# Refining a minibinder against inosine-5'-monophosphate dehydrogenase

The target is inosine-5'-monophosphate dehydrogenase from Nitrospirota, possibly a single domain of it.

Target sequence: MRATEYFVHACDPKTLVVRQIMEDAVVRVSPGASAMHVAEVLSDHTFGSLPVVEADGTLRGLVTEFDLLRAVEQGHDLRNITAADIMTTNVITATEEMPLMDLIHLLQERHLIRVPVVKDHKLIGMVARRDVVFAYVKARATYWP

Starting binder sequence: DEKLYELIEKFADEAFEGYKNGELTKKEYAEILKRLFEILLENGNLDEDEKYLIKFVIKEMVR

In silico complex, binder last:
């Protein structure tokens, strides 16, 4: 109770940056993962995209449900192609120091729901429209389920 | 001004208590918060950045 009042009083939403609101425990796949495995991971979760990440943490790309559907439409067997084969490599990303206001503009202007957060080419998190809502509610109210 | 912020905070805390103890559903709690944010947008002394932020939040809460 008192902690939530403290957070509301202590937080100016204009000063929030991406690292304060991002999800840092990110489900990811390797470039060599089969597209079928990617489909299974996406179906088991509520998010619509997966970052493709090297063993050293380097972000290589992003696979969406649309990429999977496109591969099927093109006649590919998802067991026989990889995340690297179907991923988008020109990925729109955020930085951990990006101000919240800049993130909102990015999400709105590019019609994005969720973007990777990258530092030194390494994936360090994901941030979504709903994370902005949660952060604002936490700053102005007690809690948002 | 400061009095408005204090009132919004008080009502938000009361709404959360109602949600936590089962008097309000998640949907009812969200609607109360949305209305409180709308009041803040209309009557608060907010700069343009904060107005943009609140508008974004209100829009996303109805999704």
């Amino acid at each position: 109770m008192r902690a939530t009042e403290y957070f509301v009083h202590a937080c100016d939403p204009k000063t929030l940056v991406v690292r304060q609101i991002m999800e840092d425990a990110v489900v990811r796949v390797s470039p060599g993962a089969s597209a079928m495995h990617v489909a299974e991971v996406l179906s088991d979760h509520t998010f619509g995209s997966l970052p493709v990440v090297e063993a050293d943490g380097t972000l290589r790309g992003l696979v969406t449900e649309f990429d999977l559907l496109r591969a099927v439409e093109q006649g590919h067997d998802l067991r026989n192609i990889t995340a690297a084969d179907i991923m988008t490599t020109n990925v729109i990303t955020a930085t951990e120091e990006m101000p919240l206001m800049d993130l909102i503009h990015l999400l709105q202007e590019r019609h994005l729901i969720r973007v990777p957060v990258v530092k030194d080419h390494k994936l360090i998190g994901m941030v979504a429209r709903r994370d902005v809502v949660f952060a604002y509610v936490k700053a102005r109210a007690t809690y948002w389920p | 001004d400061e009095k408005l912020y204090e009132l919004i905070e008080k009502f938000a805390d009361e709404a959360f208590e109602g949600y936590k103890n089962g008097e309000l559903t998640k949907k009812e709690y969200a609607e109360i918060l949305k209305r409180l944010f709308e009041i803040l947008l209309e009557n608060g002394n907010l700069d343009e950045d904060e107005k943009y932020l609140i508008k974004f939040v209100i829009k996303e809460m109805v999704r």

All structures and binding outcomes here come from computation, and none is an experimental measurement.

## 1. Design A30F/L40E

If A30F/L40E is introduced, the predicted verdict for binding is improvement. The starting binder cannot be placed reliably on the target. Now Phe30, on the binder's second helix, rests against target Phe134, Val137 and Trp144, while binder Glu40 forms a salt bridge with target Arg140. Either hydrophobic burial or charge pairing could help, and both mutations are kept.

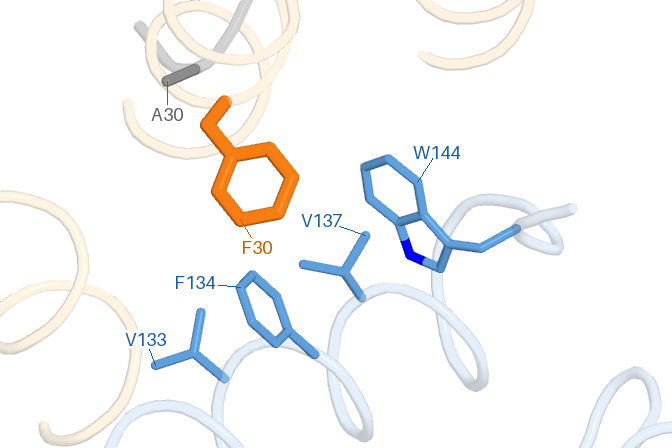
A30F beside target Val133, Phe134, Val137 and Trp144, with the old side chain gray, the new one orange and target residues blue. Each close-up shows one of several predicted models, with close polar atoms joined by dashes; only those that persist from model to model count as bonds in the text.

## 2. Design L53I

Checked in silico, L53I looks like an upgrade and is carried forward. This third-helix residue still meets target Leu100, Met101 and Tyr136, but trades Pro13 for Lys14 and adds Ile104. Leucine and isoleucine are isomers, so the gain probably reflects a shape better suited to this hydrophobic patch.

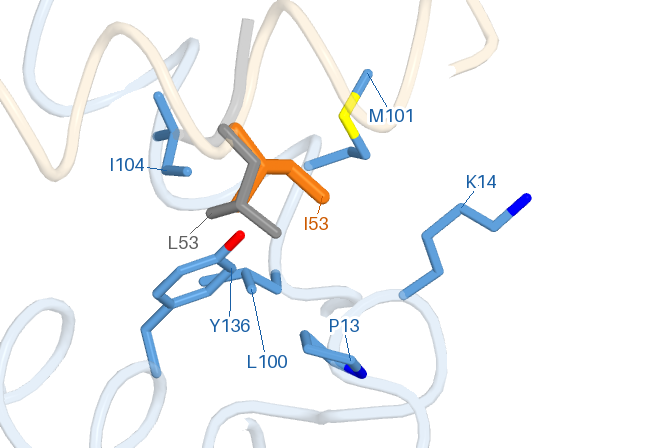
L53I among target Pro13, Lys14, Leu100, Met101, Ile104 and Tyr136.

## 3. Design Y5K/K26E/V62S

Applied to the best design so far, Y5K/K26E/V62S is predicted to favor binding, and all three stay. Binder Lys5 touches target Pro145 as tyrosine did, Glu26 only grazes target Phe134, and Ser62 makes no lasting contact. These contacts do not explain the gain.

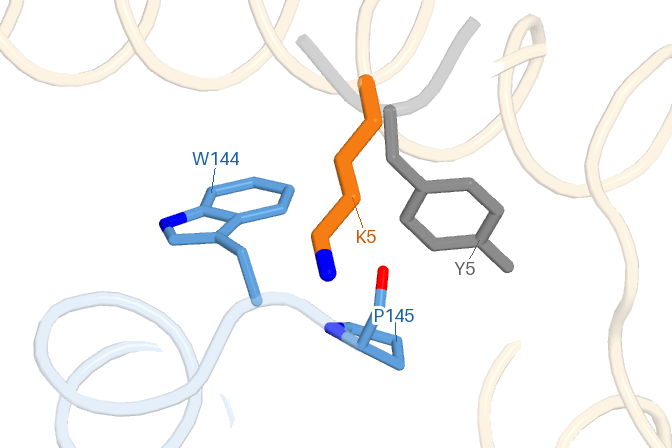
Y5K near target Trp144 and Pro145.

## 4. Design V57L/K59D

With V57L/K59D, the computed verdict is little change, so neither is kept. Binder Leu57 reaches target Val132 and Val133 as well as Tyr136, and Asp59 forms a new salt bridge with target Arg129. Other contacts appear, but the binder's first helix leaves target Trp144, so gains and losses may cancel.

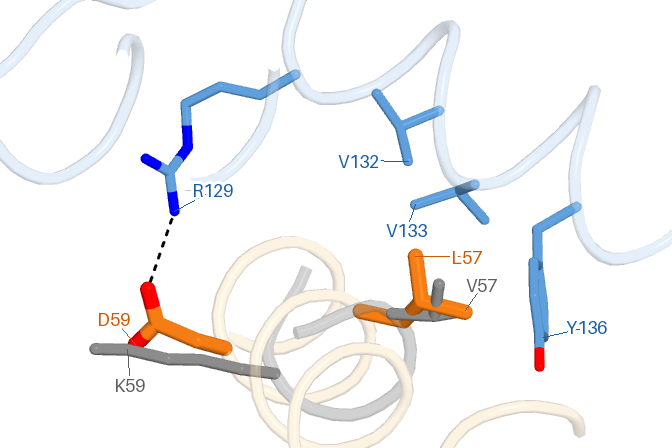
V57L/K59D with target Arg129, Val132, Val133 and Tyr136.

## 5. Design F30A

Modelled on its own, F30A looks like a downgrade, so Phe30 stays. Alanine gives up the ring's packing against target Phe134 and Val137, and binder Tyr52 also loses target His105. This reversal isolates position 30 and suggests that its large hydrophobic side chain helps anchor the binder.

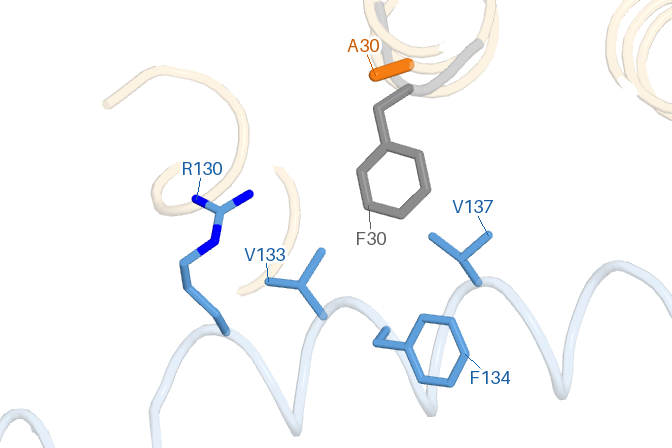
F30A facing target Arg130, Val133, Phe134 and Val137.

## 6. Design D13Y/E26Y/F37T

D13Y/E26Y/F37T is predicted to disfavor binding strongly and is discarded. The binder no longer has a reliable placement. Its Asp13 and Glu26 had little or no contact, whereas Phe37 lay against target Tyr136, Arg140 and Trp144. Losing that ring is a plausible cause, though it is not tested alone.

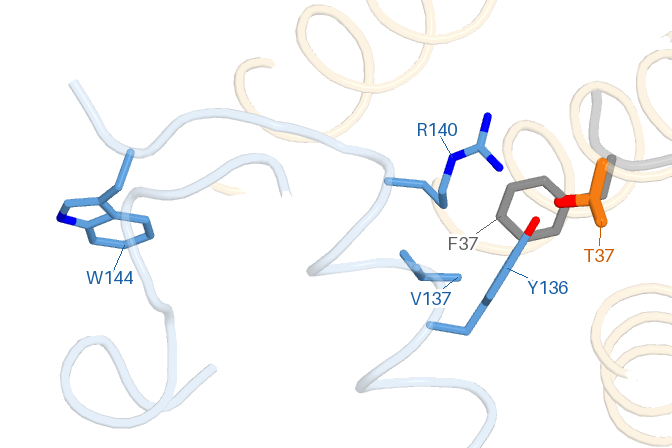
F37T with target Tyr136, Val137, Arg140 and Trp144.

## 7. Design I53V/E60T

If I53V/E60T is introduced, the expected result is impaired binding, and the pair is dropped. Binder Val53 loses target Lys14 and Met101. Binder Thr60 still touches target Arg129 and Val133 but has no charge for the salt bridge to Arg129. Either shortened side chain could be responsible.

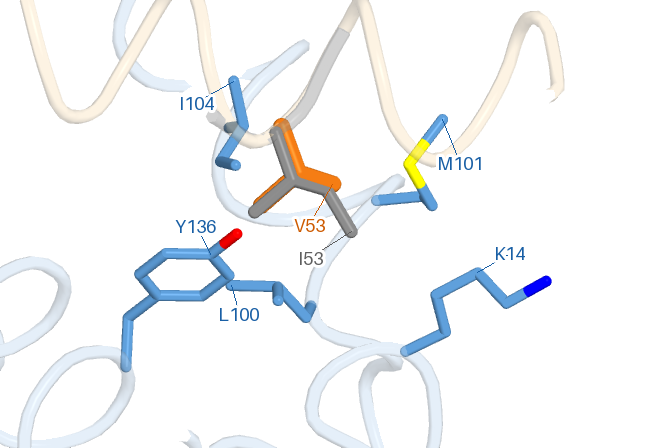
I53V among target Lys14, Leu100, Met101, Ile104 and Tyr136.

## 8. Design V57M

Checked in silico, V57M looks like a wash and is not adopted. Methionine adds target Val133 to the existing Tyr136 contact, but the binder shifts. Its Glu9 and Glu26 pair with target Arg140 and Arg130, while its first helix releases target Trp144, perhaps an even trade.

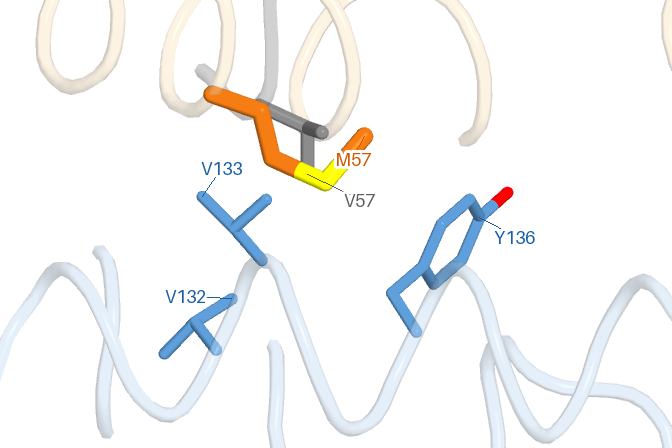
V57M beside target Val132, Val133 and Tyr136.

## 9. Design F16L

Applied to the best design so far, F16L is neutral for predicted binding, so Phe16 remains. This first-helix ring has no persistent target contact here, and leucine only brushes target Ala141. Binder Tyr52 loses target His105 without evident cost, hinting that the same loss mattered little in design 5.

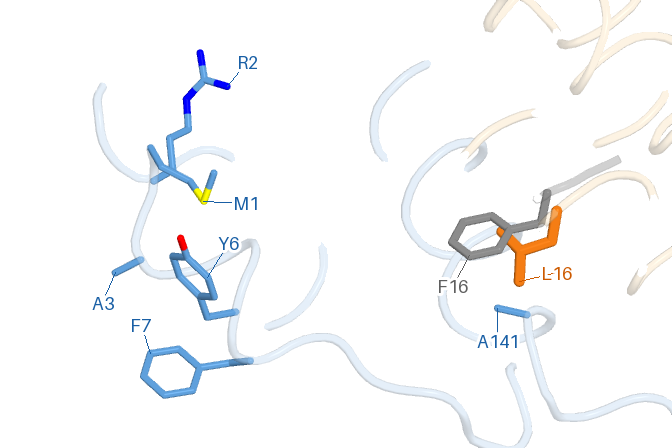
F16L near target Met1, Arg2, Ala3, Tyr6, Phe7 and Ala141.

## 10. Design E26I/L33D

With E26I/L33D, the predicted verdict is severe impairment, and both are rejected. Binder position 26 grazes target Phe134 either way. Asp33, however, scarcely reaches target Val137, where leucine packed, and other binder contacts with Val137 and Trp144 disappear. Placing a charge against a hydrophobic surface is the likelier problem, since it must shed water without gaining a partner.

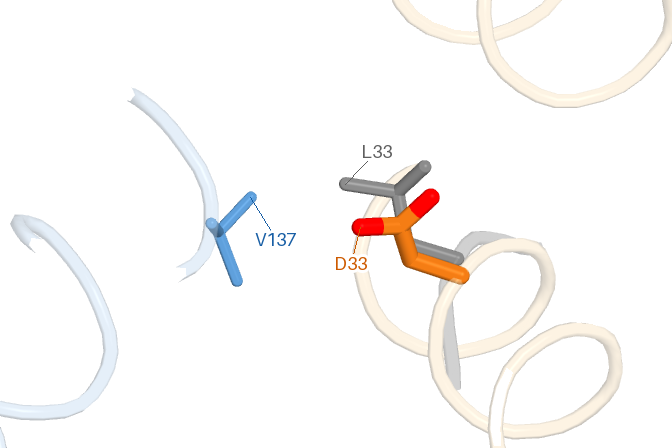
L33D opposite target Val137.

## 11. Design K20R/E60D

In the model, K20R/E60D looks like a major downgrade and is set aside. Binder position 20 stays off the target. Asp60 keeps its charge and touches target Val133 but loses Arg129, suggesting that glutamate's extra reach matters. Binder Phe30 and Phe37 also lose some packing.

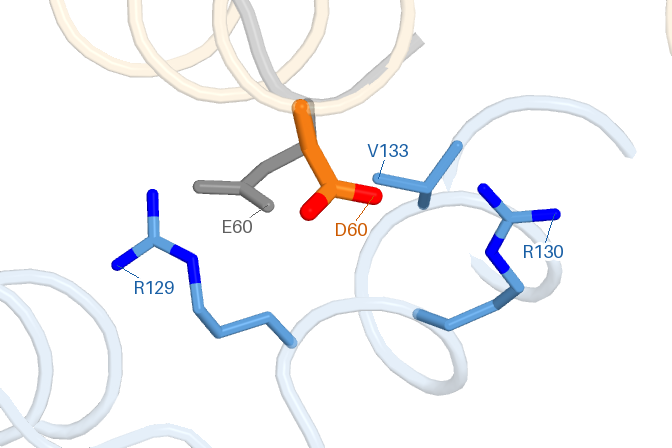
E60D beside target Arg129, Arg130 and Val133.

## 12. Design A12I/V57L

A12I/V57L is predicted to favor binding, and both are carried forward. Binder position 12 moves from target Trp144 to Arg140, and Leu57 again adds target Val132 and Val133. Binder Glu9 now pairs with Arg140 and Phe16 settles on target Lys138 and Ala141, although some other packing is lost. V57L gave no net gain alongside K59D, so its partner seems to matter, but neither mutation is isolated.

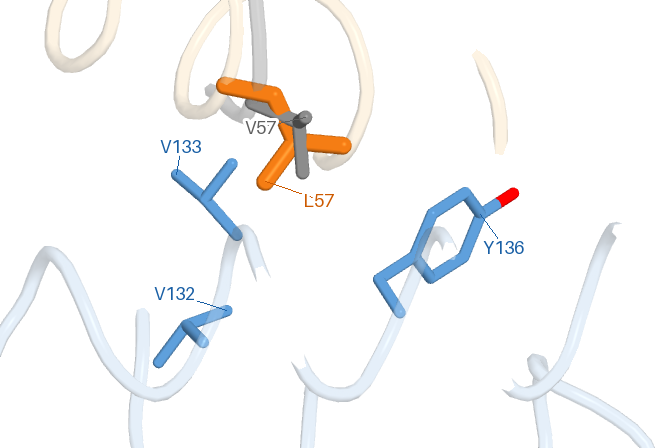
V57L against target Val132, Val133 and Tyr136.

## 13. Design I12Y/I53W/E60V

If I12Y/I53W/E60V is introduced, predicted binding is badly impaired, and none is kept. No dependable bound arrangement emerges. Tryptophan may be too bulky for the space among target Leu100, Met101, Ile104 and Tyr136, but the other mutations also replace residues that touched target Arg140, Arg129 and Arg130.

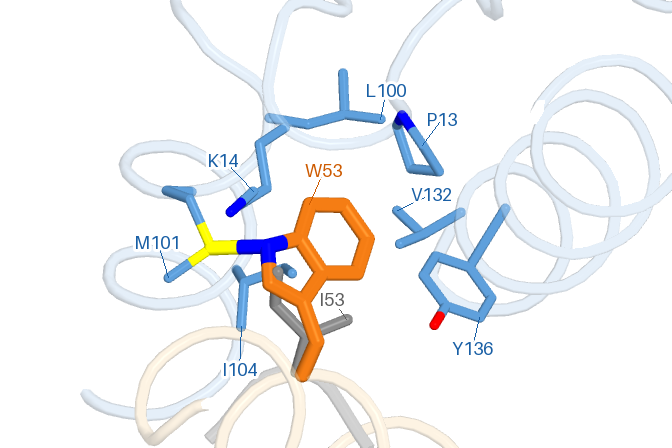
I53W with target residues including Leu100, Met101, Ile104, Val132 and Tyr136.

## 14. Design E26Q/I53M/F56Y

Checked in silico, E26Q/I53M/F56Y looks like a steep downgrade and is discarded. Binder Gln26 loses the salt bridge that glutamate now makes with target Arg130. Met53 keeps isoleucine's partners, and Tyr56 swaps packing on target Arg129 for a hydrogen bond to its backbone. Lost charge, added flexibility or a poorly accommodated hydroxyl could contribute, but the contacts do not explain so large a drop.

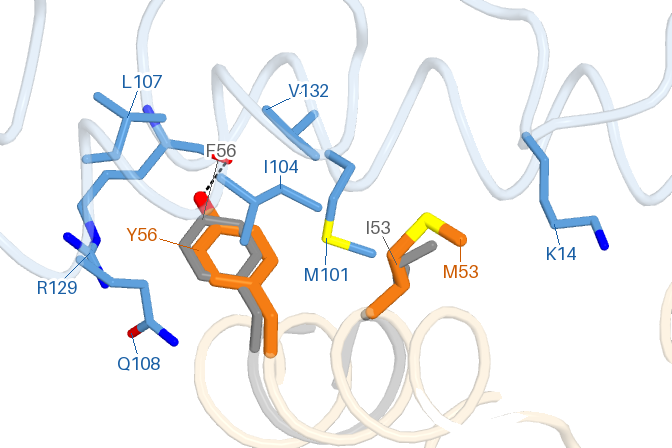
I53M/F56Y near target Met101, Ile104, Gln108, Arg129 and Val132.

## 15. Design D13K

Applied to the best design so far, D13K favors computed binding and is retained. On the binder's first helix, aspartate skimmed target Arg140 and Ala141, while lysine skims only Ala141. No new contact accounts for the improvement.

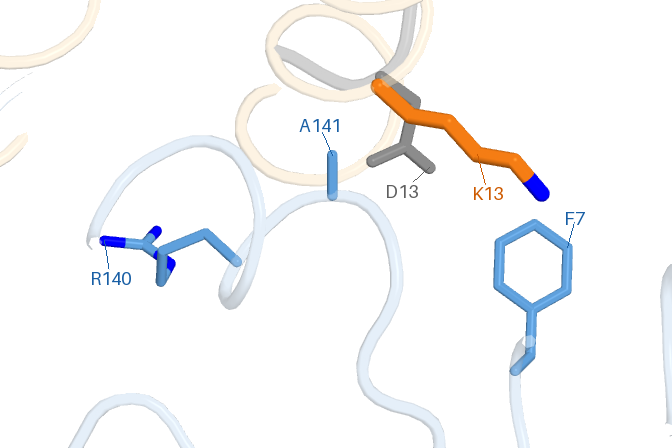
D13K near target Phe7, Arg140 and Ala141.

## 16. Design L57Y

With L57Y, the expected verdict is much poorer binding, so Leu57 stays. Tyrosine keeps target Val133 and reaches Val137 but abandons Val132 and Tyr136. Binder Tyr29 and Glu60 also lose contacts, while the first helix gains some. Valine, leucine and methionine are all tolerated here, so the rigid, polar-tipped ring probably fits poorly.

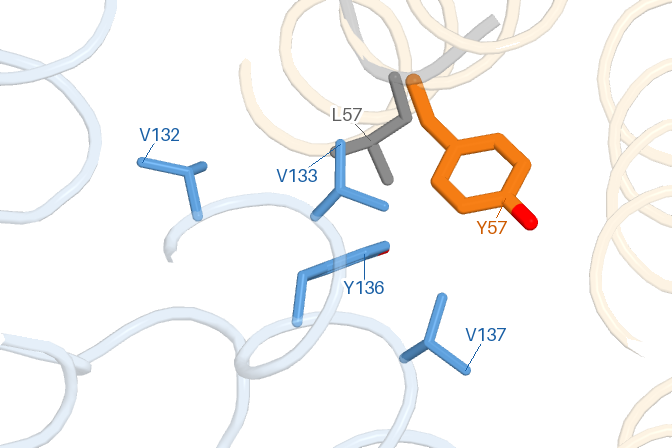
L57Y among target Val132, Val133, Tyr136 and Val137.

## 17. Design F16Y/Y52E

Modelled together, F16Y/Y52E looks like a wash and is not kept. Binder Tyr16 holds target Lys138 and Ala141 but loses Thr142. Binder Glu52 gives up target Ile104 and hydrogen-bonds to His105 instead of Gln108. These positions may accept alternative chemistry, or the two effects may offset each other.

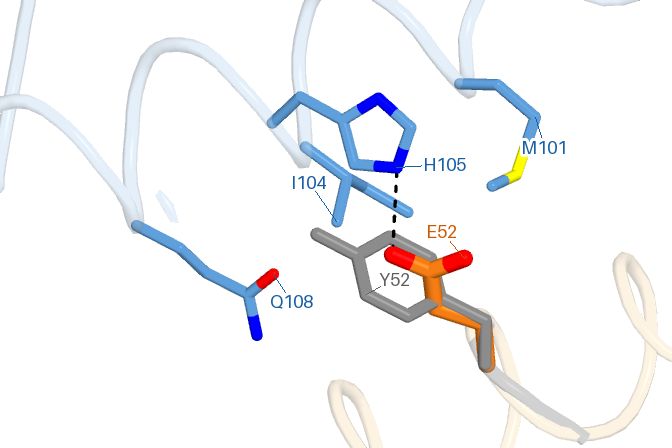
Y52E beside target Met101, Ile104, His105 and Gln108.

## 18. Design K13N/E17K/F30H

K13N/E17K/F30H is predicted to disfavor binding sharply and is rejected. Binder Asn13 gains a hydrogen bond to the backbone of target Ala141, and position 17 remains unengaged. His30 merely brushes target Val133, where phenylalanine covered Arg130, Val133 and Phe134. Binder Tyr19, Glu26 and Tyr29 lose Phe134 too. Together with design 5, this points to the more polar ring as the likely culprit.

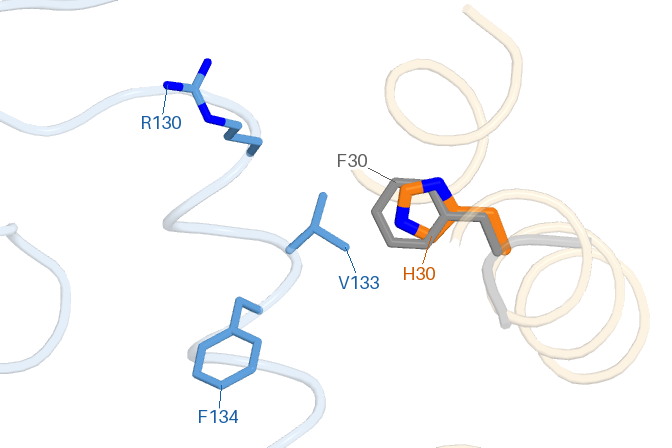
F30H facing target Arg130, Val133 and Phe134.

## The resulting binder

Design 15 is the best overall, carrying Y5K/A12I/D13K/K26E/A30F/L40E/L53I/V57L/V62S. It is predicted to bind far better than the start, with a confidently modelled interface.

Final sequence: DEKLKELIEKFIKEAFEGYKNGELTEKEYFEILKRLFEIELENGNLDEDEKYIIKFLIKEMSR

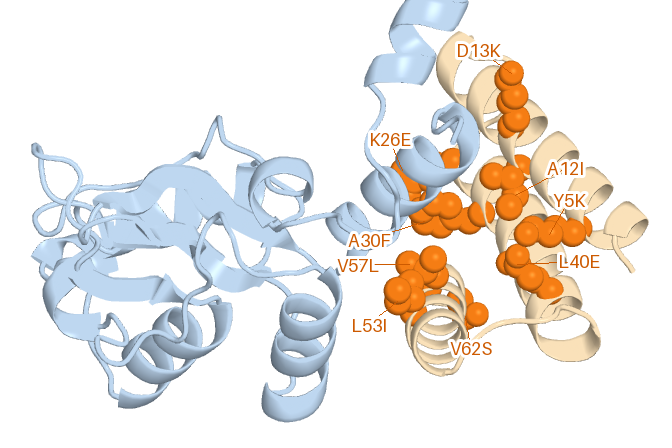
The final complex, with the target pale blue, the binder pale orange and side chains that differ from the start as orange spheres.

## What this target wants

The predictions favor a hydrophobic core on the binder's second and third helices. Phe30 covers target Val133 and Phe134, while Leu33 and Phe37 meet target Val137. Isoleucine suits position 53, against target Leu100, Met101, Ile104 and Tyr136. Next to Phe56, position 57 takes an aliphatic side chain such as leucine. Ile12 and Phe16 add packing from the first helix.

Around this core, the favored design pairs acidic side chains with the target's basic ones: binder Glu9 and Glu40 with Arg140, Glu26 with Arg130, and Asp47 with Lys14. Binder Glu60 lies against target Arg129 and Arg130, and every design replacing it fares worse, though always with other mutations present.

The predictions argue most directly against shrinking Phe30 or placing tyrosine at binder position 57. Less certainly, because the mutations came in groups, they disfavor a charge at 33, a small polar residue at 37, resizing Ile53 and shortening Glu60.